# Designing an antibody against a Corynebacterium regulator

The starting design is an antibody Fv set against helices and a C-terminal loop of a putative transcriptional regulator from Corynebacterium. All structures and outcomes here are computed predictions, and none comes from an assay.

Target: MVFEEAAHEKVRRASRIISALDSPQRLHIVERLAERDHVVHELVEQLGKSQPLVSQHLRVLKKAGIVEPTRRGREVIYRLVAPEVVTIIDLAAVLGTPDSERGSN

Starting design: VH: QVQLKESGPGLVAPSQSLSITCTVSGFSFAYQRFHWVRQPPGKGLEWLGVILTADITSYNSALMSRLSINRDNSKSQVFLKLNSLQTDDTAIYYCARADGDSYYILHYWGQGTLVTVSA VL: DIQMTQSPASLSASVGETVTITCRASENINNDLAWYQHKQGKSPQLLVYNANNLAEGVPSRFSGSGSGTQFSLKINSLQPEDFGSYYCQHYGILLSTFGGGTKLEIK

Predicted starting complex, target first:
């Protein structure tokens, strides 16, 4: 029981991260924030999406513990606080690449 | 501000190995992806390979038997090694970094370092 | 591997002229194509990505077009600083290929 509960908690924690990354737009936001911190307006411009949609995506990432907002004056700046998710994205991209489109390594 | 700088041997004899170091300043190096590109004299740009996070690599198929790319996240360095050098490996060698949401759109380039392979 | 055929290999033009450089991919690459300018003694500079998106800071006289297997870079009203070499690049996740280049020279 105790070991089974610990295993279920590990899966739940992993599932929260993977679910938050299951969106092309959220992957895009993560990659922009891996480059530097951004205010919402910058992400709206870069994604070419509405501000309500971008804000919803940021809330999903925040709830998963991947990004964190910080208020600076009237603006909210988002920062990537779990940069290891970039490695998850790279591994997923490699797994999704057919053997014919990659080298032998 | 992102800056990349290549440091190489300048002159190397045929049959030996080439080692070039790209030193990167700026952001979280461990979570960035780096490319190597070369330009032989009088010729065009040739993509050599990429290193992603977690040391995942992919190489130009024509060179993959002689080429390796490695990184040291603690030193913010990327390395190119090319074995069994020939004179046609003479080129300016560049390291480059992709913008965050693309793997191959190369926004940031080093100055390049000339490597001459000559007897 | 995908082959990129770039033409012309060289081009002479005068300041003020409009030029077009083309790239052909050996198979469909959707819009996964970039254009770079490379002046002698300098590092390459990104001009266009995703076939038709102008990179930040690049003058609006540059434009990219095309999709699938046929792509073009157009430079309107050439300026003295536009002479140099131009390269297309197909990019995938784990492989990339440059075209052979176009040298643009002042007439």

Binder residues are marked HC (heavy chain) or LC (light chain), and unmarked residues belong to the target. Numbering runs sequentially along each chain.

HC Arg33 in CDR-H1 pairs with the target's Glu31 and Asp90, while CDR-H2 lies along the helix bearing Asp90. CDR-H3 reaches His28, Arg32 and Glu35, and CDR-L3 rests on Ala93, Val94 and Arg102. Each mutant is built from and compared with the template, the best design so far.

## 1. HC p.Phe27Tyr/p.Tyr103Phe

HC Phe27 lies against Glu35 and Arg36, while HC Tyr103 hydrogen-bonds to Asp90 and touches Ala93. What happens when one ring gains a hydroxyl and the other loses one?

Prediction: The mutant draws level with the template. HC Tyr27 keeps the same neighbours, while HC Phe103 loses the Asp90 bond and HC Asp101 its bond to His28. Neither bond appears essential.

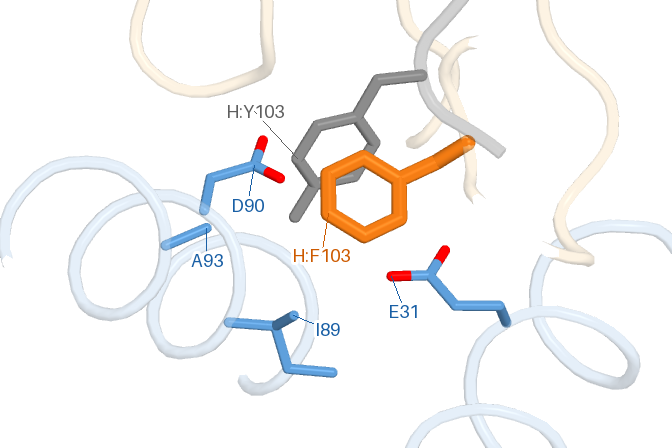
HC p.Tyr103Phe, with the old side chain gray, the new one orange, and target Glu31, Asp90 and Ala93 blue. Only one of the repeated predictions is pictured each time, with dashes for its possible hydrogen bonds; the description keeps to bonds found in a majority of the models.

## 2. HC p.Tyr31Asn/p.Tyr103Phe/p.Tyr108Glu

HC Tyr31 covers Pro83, Glu84 and Val86, while HC Tyr103 and HC Tyr108 hydrogen-bond to Asp90 and Glu35, respectively. What does replacing all three do?

Prediction: Little changes in silico. HC Asn31 meets Ala34 and Val86, HC Phe103 has no lasting contact, and HC Glu108 brings a like charge near Glu35. These tyrosines seem replaceable, although opposing effects could cancel.

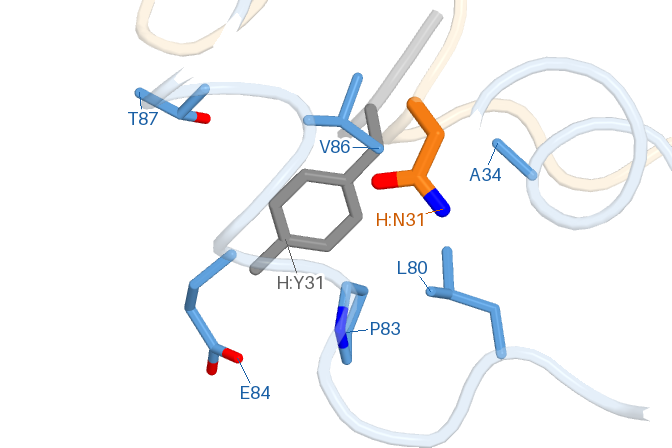
HC p.Tyr31Asn beside target Ala34, Pro83, Glu84 and Val86.

## 3. HC p.Arg33Lys/p.Arg97Glu

HC Arg33 forms salt bridges with Glu31 and Asp90, as HC Arg97 does with Glu35. What if the first becomes lysine and the second reverses charge?

Prediction: The mutant falls far behind, and no reliable binding arrangement emerges. Lysine may span two acids less well than arginine, and glutamate probably repels Glu35, but the effects cannot be separated.

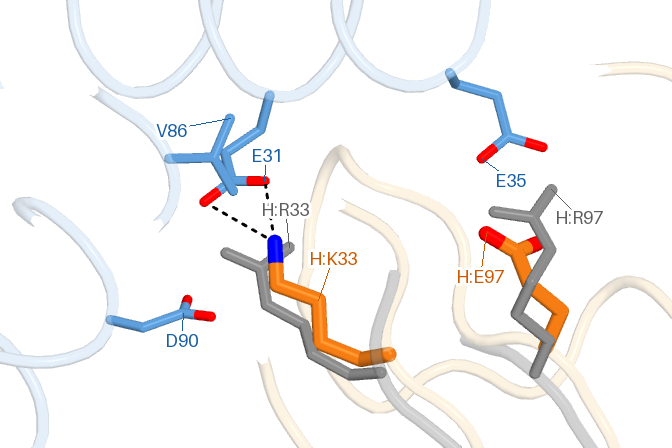
HC p.Arg33Lys/p.Arg97Glu with target Glu31, Glu35 and Asp90.

## 4. HC p.Tyr31Trp/p.Thr57Leu

HC Tyr31 sits on Pro83, Glu84 and Val86, and HC Thr57 in CDR-H2 grazes Asn105. How do larger side chains fare?

Prediction: The result is roughly a tie. Both new residues keep the old contacts, so the added bulk apparently finds nothing more to hold.

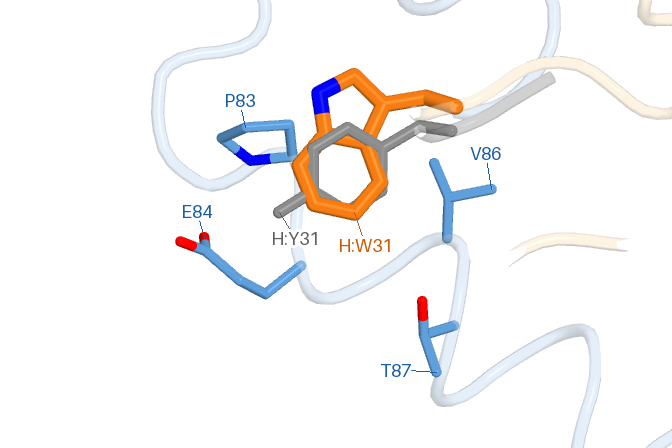
HC p.Tyr31Trp near target Pro83, Glu84 and Val86.

## 5. HC p.Tyr31Val/p.Asp99Asn and LC p.Tyr91Met

HC Tyr31 covers the Pro83 patch, HC Asp99 in CDR-H3 pairs with Arg32, and LC Tyr91 has no stable target contact. What follows from removing two rings and a charge?

Prediction: This mutant comes out ahead and becomes the template. HC Val31 fits against Ala34, Pro83 and Val86, a nonpolar patch that plausibly suits a compact, branched side chain. HC Asn99 only brushes Arg32 and Glu35, and LC Met91 stays out of contact. No substitution can be credited alone.

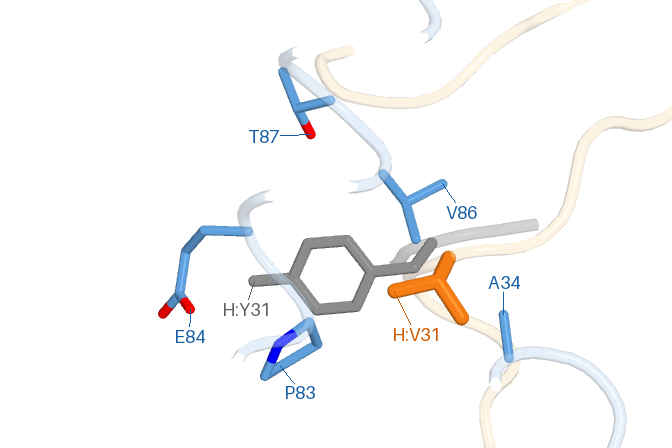
HC p.Tyr31Val among target Ala34, Pro83 and Val86.

## 6. HC p.Ser28Trp/p.Ala30Glu/p.Asp101Ala and LC p.Ile93Leu

HC Ser28 hydrogen-bonds to the Ala34 backbone, HC Ala30 has no regular partner, HC Asp101 pairs with Arg32, and LC Ile93 touches Ala93. What comes of changing all four?

Prediction: The mutant outperforms the template in silico and replaces it. HC Trp28 lies on Leu80 and Pro83, and LC Leu93 reaches both Ala93 and Val94. HC Glu30 finds no partner, and HC Ala101 skims Glu31 and Arg32. Added hydrophobic contact may outweigh the lost polar bonds.

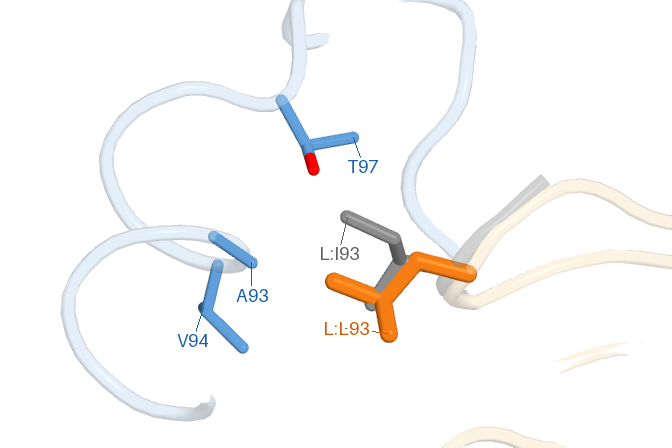
LC p.Ile93Leu with target Ala93, Val94 and Thr97.

## 7. HC p.Trp28Ser/p.Val31Tyr/p.Gln32Arg and LC p.Leu95Pro

HC Trp28 and HC Val31 cover the patch around Pro83, and HC Gln32 bonds to the Ala34 backbone. LC Leu95 rests on Glu101, Arg102 and Gly103. How does this combination compare?

Prediction: It comes out behind. HC Arg32 keeps the backbone bond and adds a salt bridge to Glu35, but HC Ser28 and LC Pro95 disengage, and HC Tyr31 trades Ala34 and Val86 for Glu84. Heavy-chain contacts with Gly103 and Ser104 also vanish. These losses probably exceed the bridge's value.

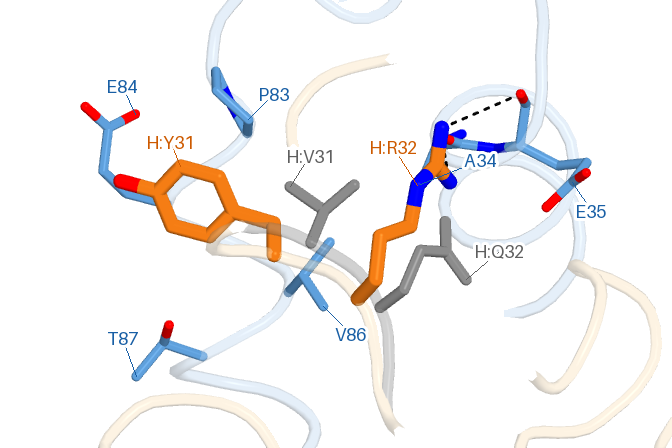
HC p.Val31Tyr/p.Gln32Arg near target Ala34, Glu35, Pro83 and Glu84.

## 8. HC p.Val31Phe/p.Asn99Asp and LC p.Leu95Gly

HC Val31 contacts Ala34, Pro83 and Val86, HC Asn99 grazes Arg32, and LC Leu95 lines the C-terminal loop. What do a ring, an acid and a glycine do here?

Prediction: The mutant underperforms in silico. HC Phe31 misses Ala34, LC Gly95 hardly reaches the loop, and HC Asp99 pairs with Arg32 but sits near the like-charged Glu35. HC Trp28 also loses Leu80, and HC Thr53 its bond to Thr87. Poorer packing and repulsion may both contribute.

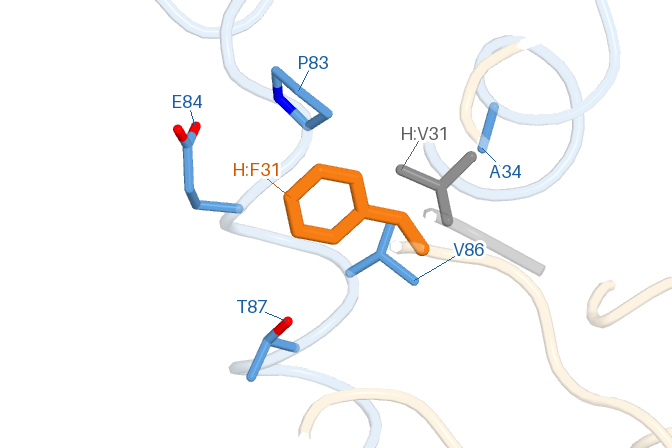
HC p.Val31Phe beside target Ala34, Pro83, Glu84 and Val86.

## 9. HC p.Ile56Leu/p.Tyr103Pro

HC Ile56 leans on Leu91, while HC Tyr103 now only skims Glu31, Ile89, Asp90 and Ala93. What is the effect of an isomer and a proline?

Prediction: Mutant and template finish about even. HC Leu56 keeps Leu91, HC Pro103 makes no lasting contact, and the HC Gly100 backbone gains a bond to Glu35. The tyrosine again seems to contribute little.

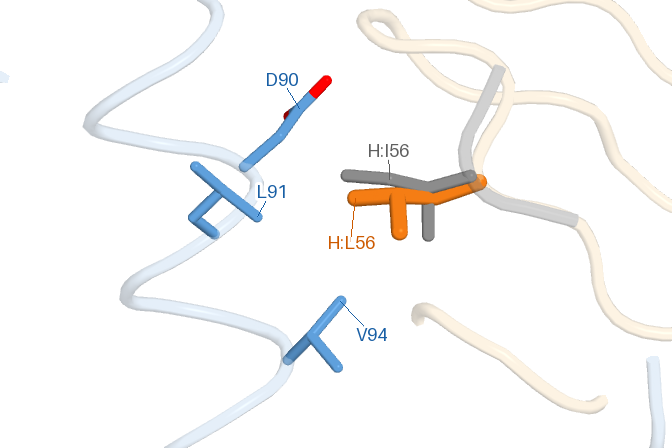
HC p.Ile56Leu with target Asp90, Leu91 and Val94.

## 10. HC p.Thr53Arg/p.Arg97His/p.Ala101Asp

HC Thr53 in CDR-H2 hydrogen-bonds to Thr87 and Asp90, HC Arg97 pairs with Glu35, and HC Ala101 brushes Glu31 and Arg32. What does redistributing charge do?

Prediction: The mutant lands behind the template. HC Arg53 bridges to Glu31 and Asp90, and HC Asp101 engages His28 and Arg32. However, the Thr87 bond, the Glu35 salt bridge and bonds to Gly103 and Ser104 disappear. The new charge pairs apparently do not repay those losses.

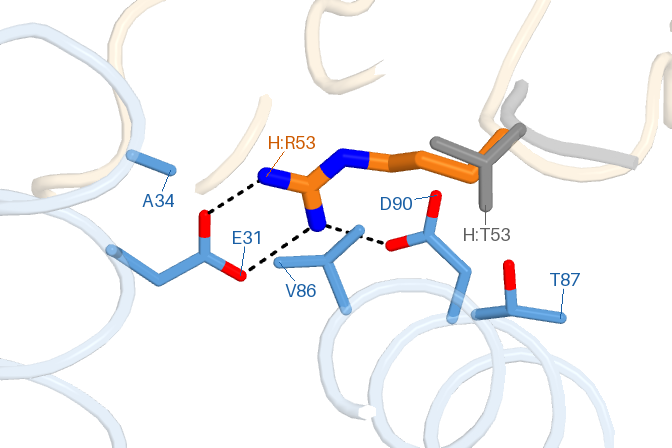
HC p.Thr53Arg among target Glu31, Val86, Thr87 and Asp90.

## 11. HC p.Arg33Ile/p.Thr53Ser/p.Ser58Thr

HC Arg33 pairs with Glu31 and Asp90, HC Thr53 bonds to Thr87 and Asp90, and HC Ser58 bonds to the Gly103 backbone. How does one nonpolar substitution fare alongside two conservative ones?

Prediction: The mutant underperforms by a wide margin and cannot be placed on the target with confidence. Losing the positive charge between two acids is the likeliest cause, since the other substitutions keep their hydroxyls.

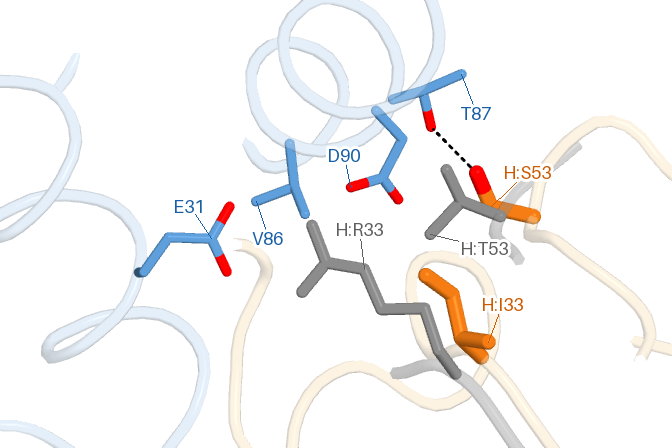
HC p.Arg33Ile/p.Thr53Ser with target Glu31, Thr87 and Asp90.

## 12. HC p.Val31Ala/p.Ala54Phe/p.Tyr108Phe and LC p.Leu95Phe

HC Val31 sits on its nonpolar patch and LC Leu95 on the C-terminal loop. HC Ala54 grazes Thr87, and HC Tyr108 grazes Glu35. What do an alanine and three phenylalanines bring?

Prediction: This mutant trails far behind. HC Ala31 retains only Val86, LC Phe95 scarcely meets Glu101, and heavy-chain contacts with Gly103 and Ser104 are lost. HC Phe54 settles on Thr87, while HC Phe108 remains marginal. Loosening both patch and loop may explain the drop.

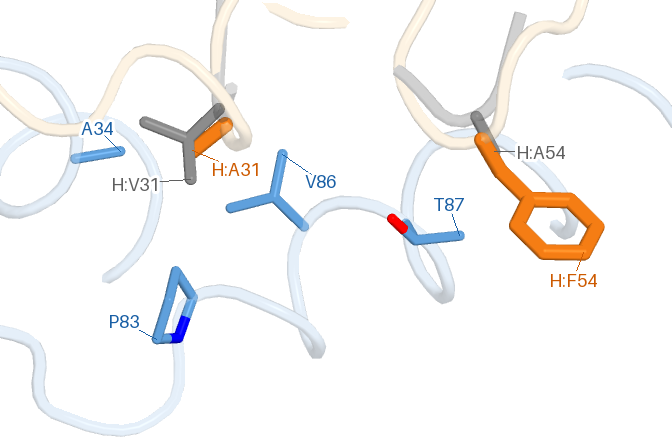
HC p.Val31Ala/p.Ala54Phe near target Ala34, Pro83, Val86 and Thr87.

## 13. HC p.Ser102Glu/p.His107Asp

Neither HC Ser102 nor HC His107 consistently touches the target. What happens when these CDR-H3 positions turn acidic?

Prediction: The mutant comes out ahead and is the new template. HC Glu102 lies against Arg32 and forms a salt bridge with it, while HC Ala101 gains packing on Arg32 and a backbone bond to His28. Glutamate's reach probably helps, though HC Asp107, still out of contact, could contribute indirectly.

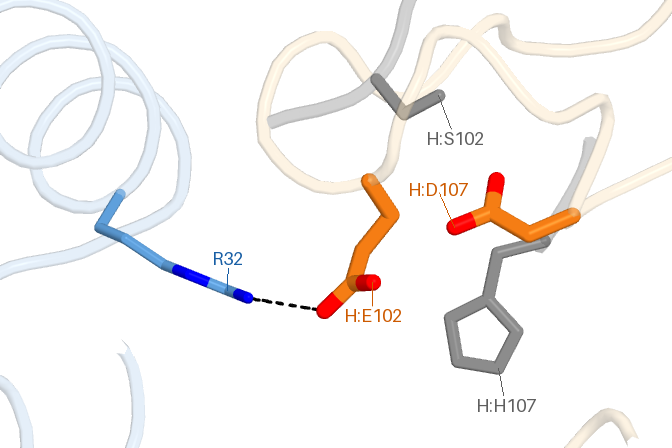
HC p.Ser102Glu/p.His107Asp with target Arg32.

## 14. HC p.Arg33Asn/p.Ile56Leu

HC Arg33 spans Glu31 and Asp90, and HC Ile56 touches Leu91. How do a short amide and a leucine compare?

Prediction: They leave the mutant far behind in silico. HC Asn33 hardly reaches Asp90, and both salt bridges are gone. HC Leu56 keeps Leu91 and was tolerated in mutant 9, which points to the missing arginine as the cause.

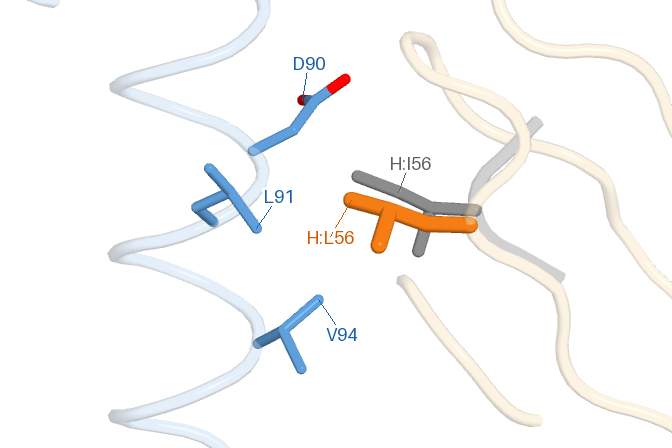
HC p.Ile56Leu beside target Asp90, Leu91 and Val94.

## 15. HC p.Glu30Ala/p.Asn99Asp/p.Ala101Leu and LC p.Leu95Gly

HC Glu30 brushes Pro83, and HC Asn99 brushes Glu35. HC Ala101 contacts His28, Glu31 and Arg32, and LC Leu95 lines the C-terminal loop. Where do these substitutions leave the design?

Prediction: It underperforms the template. HC Asp99 pairs with Arg32, close to Glu35, while HC Glu102 loses its hold on Arg32, suggesting that the two acids compete. HC Leu101 keeps its neighbours but not the His28 bond, HC Ala30 is out of contact, and LC Gly95 gives up most loop packing.

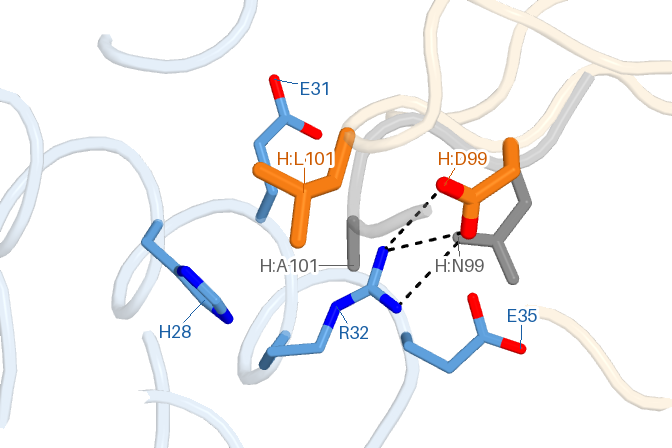
HC p.Asn99Asp/p.Ala101Leu with target His28, Glu31, Arg32 and Glu35.

## The resulting design

Mutant 13 is the best overall, far ahead of the start in the prediction and with a confidently modelled interface. It carries HC p.Ser28Trp/p.Ala30Glu/p.Tyr31Val/p.Asp99Asn/p.Asp101Ala/p.Ser102Glu/p.His107Asp and LC p.Tyr91Met/p.Ile93Leu.

Final design: VH: QVQLKESGPGLVAPSQSLSITCTVSGFWFEVQRFHWVRQPPGKGLEWLGVILTADITSYNSALMSRLSINRDNSKSQVFLKLNSLQTDDTAIYYCARANGAEYYILDYWGQGTLVTVSA VL: DIQMTQSPASLSASVGETVTITCRASENINNDLAWYQHKQGKSPQLLVYNANNLAEGVPSRFSGSGSGTQFSLKINSLQPEDFGSYYCQHMGLLLSTFGGGTKLEIK

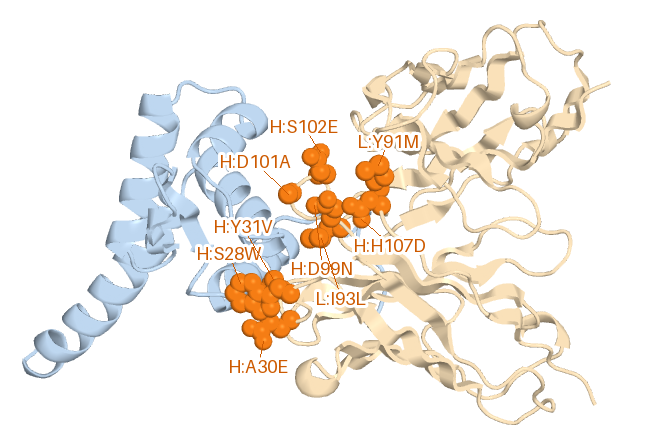
The final complex, with the target pale blue, the binder pale orange, and side chains that differ from the start as orange spheres.

## What this target wants

The predictions most clearly favor keeping HC Arg33 between Glu31 and Asp90, since every mutant replacing it falls far behind. They also favor HC Arg97 facing Glu35, HC Glu102 facing Arg32, and the small hydroxyl-bearing HC Thr53 at Thr87 and Asp90.

Around these polar contacts, the favored side chains are hydrophobic: broad HC Trp28 on Leu80 and Pro83, compact HC Val31 on Ala34, Pro83 and Val86, and LC Leu93 on Ala93 and Val94. LC Leu94 and LC Leu95 hold the C-terminal loop, along with hydrogen bonds from HC Ser58 and the HC Tyr59 backbone. HC position 103 is tolerant.

Because substitutions come in groups, individual preferences remain inferences. With that caution, the predictions argue against exchanging HC Val31 for a ring or alanine, restoring an acid at HC position 99 near Glu35, replacing LC Leu95 with glycine, proline or phenylalanine, and adding salt bridges at the expense of existing packing and hydrogen bonds.